Engineer: The target is a PCI domain-containing protein from Pentapetalae.

Target sequence: MDMHIELYYCRFEAFKILAKNYLNLDSHLLLGEIETLLEETNMTPADVAENLMVKDGVDGSLKGLIRALEQMKLNQHSDEQEKEINK

Starting antibody Fv, numbered sequentially along each chain: VH: QVQLLESGGKLVKPGGSLRLSCAASGFTISRYETIWIRQAPGKGLEWISYITPIVGRKIYADSLMGRFTISRDNAKNSLYLQMNSLRTEDTAVYYCARSLSVQAGAVFFFGGIDHWGQGTLVTVSS VL: DIVMTQSPLSLPVTPGEPASISCRSSQSLDSSNGNTDLEWYLQKPGQSPQLLIYLVSNRASGVPDRFSGSGSGTDFTLKISRVEAEDAGVYYCMQDNHTESTFGGGTKVEIK

Co-folded model of the target and the binder:
Amino acid sequence: MDMHIELYYCRFEAFKILAKNYLNLDSHLLLGEIETLLEETNMTPADVAENLMVKDGVDGSLKGLIRALEQMKLNQHSDEQEKEINK
Amino acid sequence: QVQLLESGGKLVKPGGSLRLSCAASGFTISRYETIWIRQAPGKGLEWISYITPIVGRKIYADSLMGRFTISRDNAKNSLYLQMNSLRTEDTAVYYCARSLSVQAGAVFFFGGIDHWGQGTLVTVSS
Amino acid sequence: DIVMTQSPLSLPVTPGEPASISCRSSQSLDSSNGNTDLEWYLQKPGQSPQLLIYLVSNRASGVPDRFSGSGSGTDFTLKISRVEAEDAGVYYCMQDNHTESTFGGGTKVEIK
Repeated sequence: MDMHIELYYCRFEAFKILAKNYLNLDSHLLLGEIETLLEETNMTPADVAENLMVKDGVDGSLKGLIRALEQMKLNQHSDEQEKEINK
Repeated sequence: QVQLLESGGKLVKPGGSLRLSCAASGFTISRYETIWIRQAPGKGLEWISYITPIVGRKIYADSLMGRFTISRDNAKNSLYLQMNSLRTEDTAVYYCARSLSVQAGAVFFFGGIDHWGQGTLVTVSS
Repeated sequence: DIVMTQSPLSLPVTPGEPASISCRSSQSLDSSNGNTDLEWYLQKPGQSPQLLIYLVSNRASGVPDRFSGSGSGTDFTLKISRVEAEDAGVYYCMQDNHTESTFGGGTKVEIK
């Protein structure tokens, strides 16, 4: 009767599909860091895709995603106490 | 009041090493991207390296050829730049700085480098 | 690596007159759904640089409204509607759209 909608978090395999689709990317030196960050954060595939589109080019897009994942990790620790990031 | 204060700049011979320090006050250094930028005498600004919040991912300009290392000590609220195999071309004023992120929903944008230290002069000469 | 080219290299300006500074990138800085990471900085004589504009057109805190930024793609402009004596210094654009951030070569604004 009640339906629970669970958040689907982007894992590295889903990320690789998005990176191929949006960046035509097969390999990059930053992918290892992204794999680690995706395991440590709770970002949906839709949000990952949105962050990949913020900048042009592969390097810029991956840099932007890494920054977003790190900011999400920061927000998880102190949402109520330290809201200095959101400006 | 947010402040960044560099120290350690001095005259060093080519091939030598030097560590620069940057003391942060008025903010928690681990919560911001922090940056080293240099300016050779009479020249423009050159980005060197940054370290990311929390995780501390380190990014370097390729032109440094692995000679410099950025680091952060959260307990001392300080940023460092270890410089090795120094060359005369490394002569510059070195700035410590921080940047902001701007959040819009799930997307984060670069908000610029909003605070800069006064700089510390490194001279590499025989 | 994205090269940022500024023009002019030197810009003498009479107080009260407008000034316009150009910054061109070697690659497009556009994005599909986001803002462009393009900033402007001013370094006054003997001082550290200071942020003027971020994300192409947003003024940093405390920056007078005579400063405005615009542009897209590869072409970006900083305008000063009426130059004042304290506006003298070197203006730098900067991009943050690549792994390495890069500054333009600078434009020296001189008050005549």

Analyst: Every structure and binding effect discussed here is a computational prediction, not a measurement.

Engineer: What does light S31E do in CDR-L1?

Analyst: It scores below the starting design, which remains the incumbent. The serine rests against target V54 and hydrogen-bonds to its backbone. Glutamate is longer, charged and unable to donate that kind of bond, so it may fit poorly, though the variant has no reliable pose to confirm this.

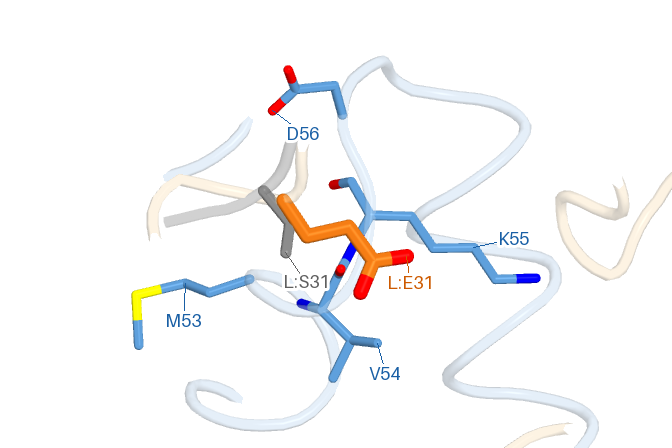
Light S31E overlaid on the earlier pose near target V54 and D56, with the old side chain gray, the new one orange and target residues blue. Dashes in these pictures mark polar contacts in a single prediction; only those that persist from model to model count as bonds in the text.

Engineer: And heavy S101D, in CDR-H3?

Analyst: The calculation disfavors it. Serine only grazes target Q71, and with aspartate the complex cannot be modelled confidently. There is little contact to lose, which suggests a cost from the added charge.

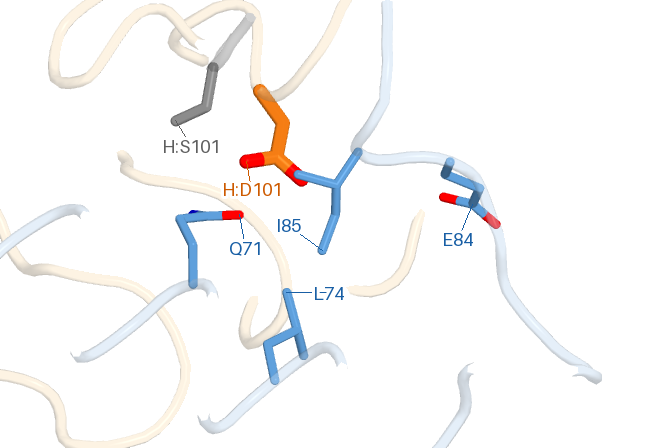
Heavy S101D overlaid on the earlier pose near target Q71, L74 and E84.

Engineer: What about heavy Y50D and V107I together with light S31Y and D37W?

Analyst: That variant underperforms in silico. In the incumbent, heavy Y50 lies against target K63, and heavy V107 against target E50, N51 and V54. Light S31 bonds to the target backbone, and light D37 forms a salt bridge with target K55. The variant has no dependable pose, and no single change can be blamed.

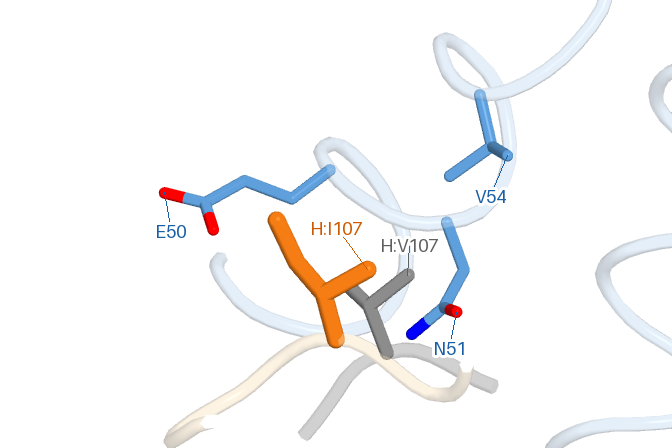
Heavy V107I with target E50, N51 and V54.

Engineer: How does heavy F108L fare in CDR-H3?

Analyst: It scores about level with the incumbent and is not kept. Leucine retains the phenylalanine's packing with target A68 and Q71 and adds R67, while light D96 loses its backbone hydrogen bond to target K55. A nonaromatic hydrophobic side chain seems adequate here.

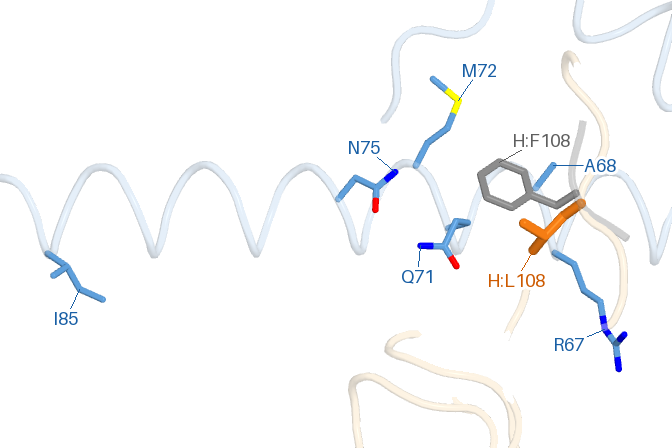
Heavy F108L with target R67, A68 and Q71.

Engineer: What happens with heavy S101K?

Analyst: It is predicted to be harmful. The serine's faint contact with target Q71 gives way to an uncertain pose, as with aspartate. Since both charges are disfavored, I infer that this spot may be too enclosed to keep a charged group hydrated.

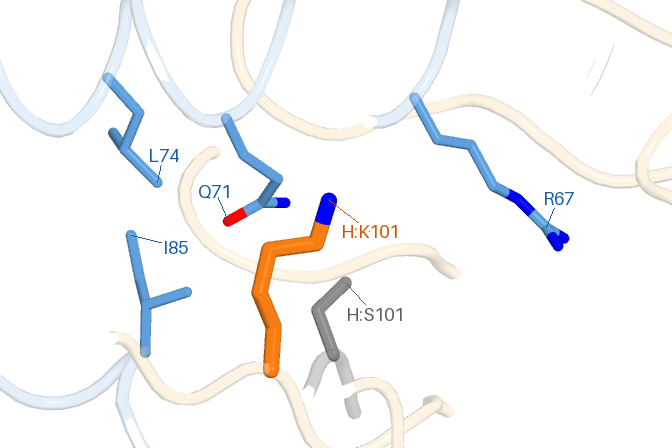
Heavy S101K overlaid on the earlier pose near target R67 and Q71.

Engineer: And heavy T52I, in CDR-H2?

Analyst: The calculation is roughly indifferent, so threonine stays. Its hydroxyl bonds to target E70, whereas isoleucine merely brushes I66 and E70. Elsewhere, heavy F108 and light N33 gain contacts while heavy V107 and light H98 lose some, and these shifts may cancel out.

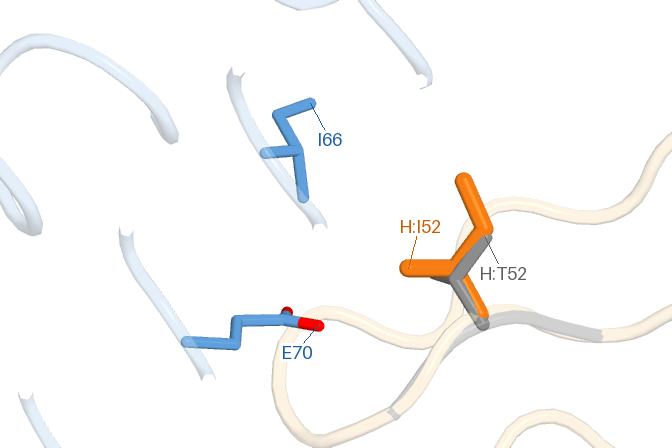
Heavy T52I near target I66 and E70, with the old binder overlaid on the new pose.

Engineer: What does light D37G do in CDR-L1?

Analyst: It is predicted to be harmless, but is not adopted. The salt bridge to target K55 disappears, and glycine makes no lasting contact. Heavy F108 gains contacts with target N51 and M72, while heavy V107 leaves target V54. Either the bridge contributes little or the rearrangement compensates.

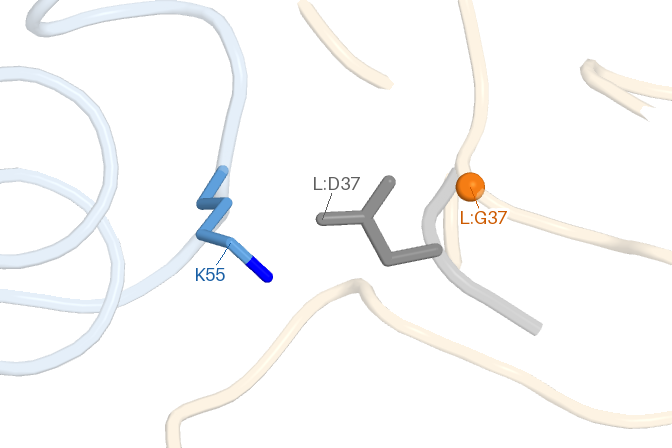
Light D37G with target K55.

Engineer: Suppose heavy R57K comes with light D30Q, S31V and H98K?

Analyst: The combination scores below the incumbent, still the starting design. There, heavy R57 lies against target E33 and I66, light D30 and S31 bond to the target backbone at D56 and V54, and light H98 bonds to target D59 and K63. No trustworthy pose emerges for the variant, and the effects of its changes cannot be separated.

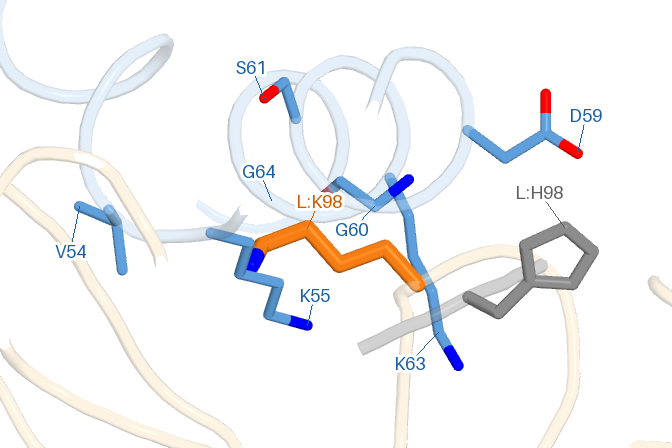
Light H98K overlaid on the earlier pose near target K55, D59 and K63.

Engineer: What happens with heavy S101L?

Analyst: The modelled interface improves greatly, and this becomes the incumbent. Where serine hardly reaches target Q71, leucine packs against both R67 and Q71. Heavy R31 also gains a hydrogen bond to the backbone of target L74, and heavy P53 settles against that residue. Arginine and glutamine have nonpolar stretches beneath their polar tips, and covering these with an uncharged side chain could explain why leucine is favored while aspartate and lysine are not.

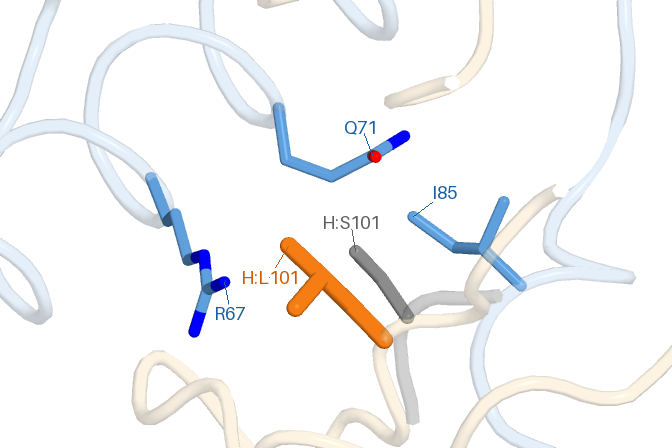
Heavy S101L with target R67, Q71 and I85.

Engineer: How does light T99A fare in CDR-L3?

Analyst: It underperforms in silico, so threonine stays. A backbone hydrogen bond to target K63 is replaced by packing against D59, and light N97 gains a backbone bond to target D56. However, the new contacts of heavy R31 and P53 with target L74 vanish, which may account for the decline.

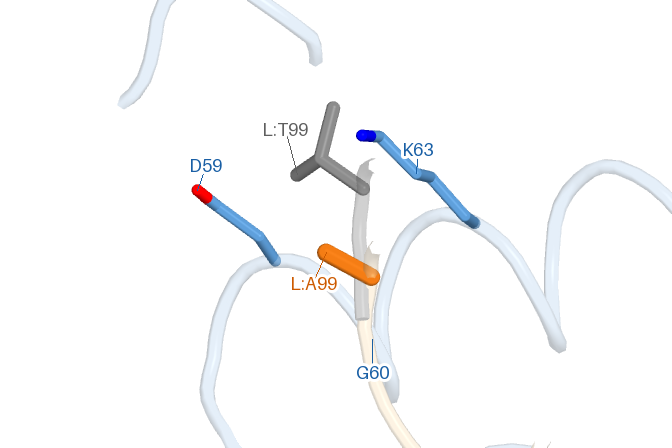
Light T99A with target D59, G60 and K63.

Engineer: What about heavy L100F, Q103R, A106W and F109Y, all in CDR-H3?

Analyst: The calculation favors the set, and it is carried forward whole. Heavy W106 keeps the alanine's contact with target D47 and backbone bond to N51, and its broad ring also reaches M72 and N75. As before, heavy position 100 has no persistent contact, 103 skims target N75, and 109 rests on target V54. Light N97 gains a backbone bond to target D56. The tryptophan adds the most visible packing, but this variant alone cannot assign credit.

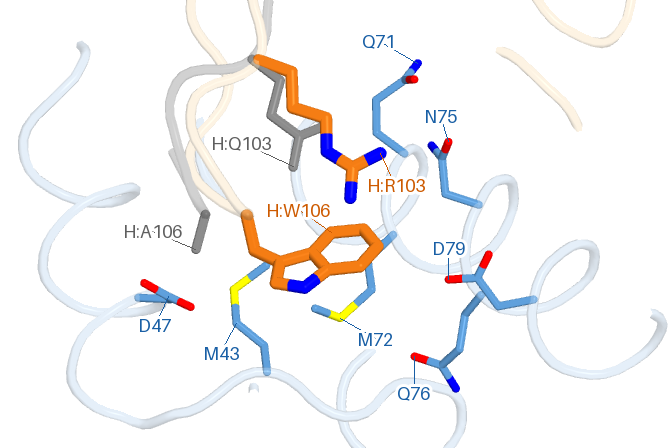
Heavy A106W and Q103R with target D47, M72 and N75.

Engineer: And heavy I54F, in CDR-H2?

Analyst: The modelled interface deteriorates, and the change is dropped. Isoleucine sits against target L74, while phenylalanine also reaches K73 and H77. Neighboring heavy V55 loses its packing with target E70, so the ring may gain its reach by displacing the loop.

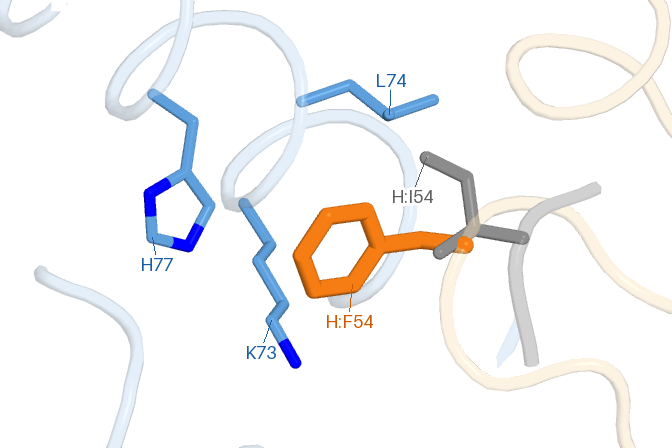
Heavy I54F with target K73, L74 and H77.

Engineer: How does light T99A fare on the present incumbent?

Analyst: Here it is predicted to be helpful, and it is kept. In this background threonine only brushes target D59, G60 and K63, and alanine brushes G60 and K63. Those contacts do not explain the gain, but the reversal shows that a change's computed effect can depend on the rest of the binder.

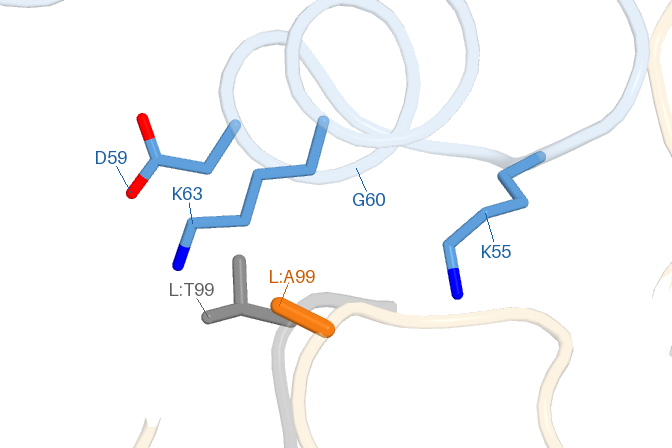
Light T99A with target K55, D59, G60 and K63.

Engineer: What does heavy R31N do in CDR-H1?

Analyst: It scores about the same, leaving arginine in place. Both residues lie against target L74, so that contact does not appear to need a positive charge.

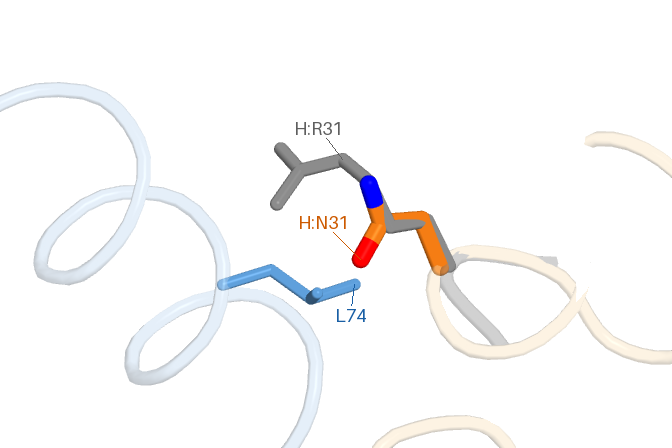
Heavy R31N with target L74.

Engineer: What happens with heavy Y109S, in CDR-H3?

Analyst: It scores far below the incumbent. Tyrosine packs against target V54, which serine scarcely reaches. Light S31 also loses its packing with target K55, light N33 its bond to target E50, and light N35 its bond to the target V54 backbone. The ring probably both covers the valine and braces CDR-L1.

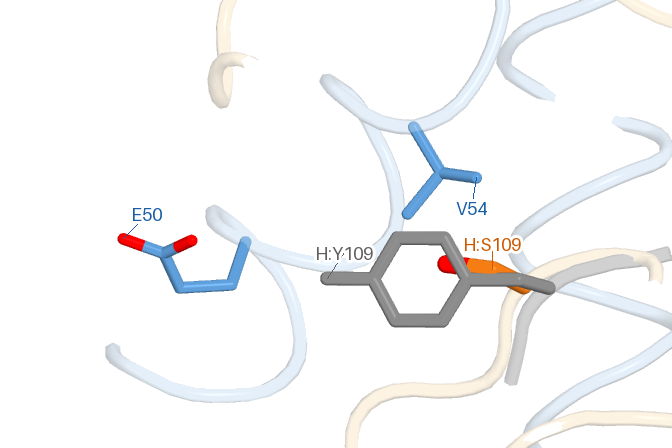
Heavy Y109S with target E50 and V54.

Engineer: And heavy W106A, in the same loop?

Analyst: The calculation strongly disfavors it, so tryptophan stays. Alanine holds on to target D47 and N51 but gives up M72 and N75. Farther away, heavy P53 and V55 lose packing with target L74 and E70, and light S31 loses a bond to the target M53 backbone. This reversion isolates the tryptophan and suggests that it steadies the wider interface.

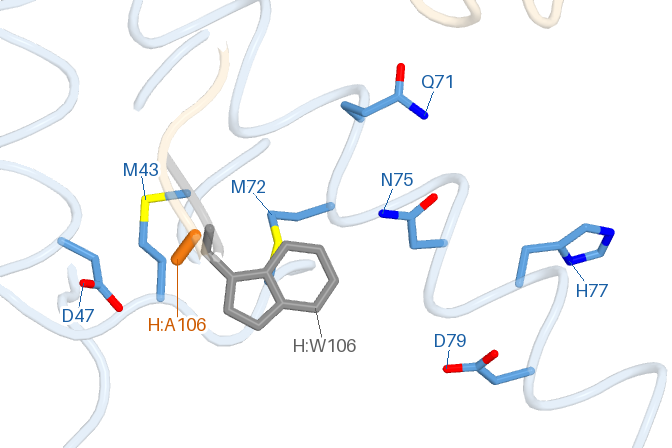
Heavy W106A with target D47, M72 and N75.

Engineer: Which design comes out best overall?

Analyst: The one with heavy L100F, S101L, Q103R, A106W and F109Y plus light T99A. It far outperforms the start in silico, and its interface is confidently predicted.

Its sequence: VH: QVQLLESGGKLVKPGGSLRLSCAASGFTISRYETIWIRQAPGKGLEWISYITPIVGRKIYADSLMGRFTISRDNAKNSLYLQMNSLRTEDTAVYYCARSFLVRAGWVFYFGGIDHWGQGTLVTVSS VL: DIVMTQSPLSLPVTPGEPASISCRSSQSLDSSNGNTDLEWYLQKPGQSPQLLIYLVSNRASGVPDRFSGSGSGTDFTLKISRVEAEDAGVYYCMQDNHAESTFGGGTKVEIK

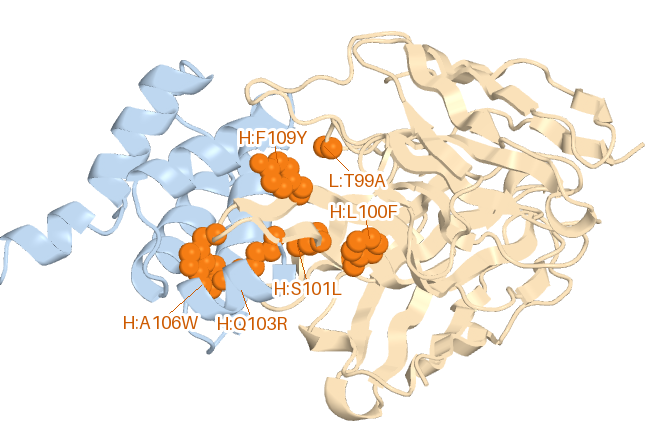
The final complex, with the target pale blue, the binder pale orange and side chains that differ from the start as orange spheres.

Engineer: So what does this target want from a binder?

Analyst: The predictions favor a hydrophobic CDR-H3 spread across the target's helices. The clearest preferences are leucine at heavy 101 against target R67 and Q71, tryptophan at heavy 106 reaching target M72 and N75, and an aromatic ring at heavy 109 over target V54. Heavy 108 accepts phenylalanine or leucine.

Around that core, the favored model has heavy E33 and light D96 pairing with target R67, heavy R57 pairing with target E33, and heavy P53 and I54 resting on target L74. Small polar CDR-L1 residues bond to the target backbone at M53 and V54. Most of these contacts are not tested individually, and alanine at light 99 is favored only with the remodelled CDR-H3.

The calculations argue against charge at heavy 101, small side chains at heavy 106 or 109, phenylalanine at heavy 54 and glutamate at light 31.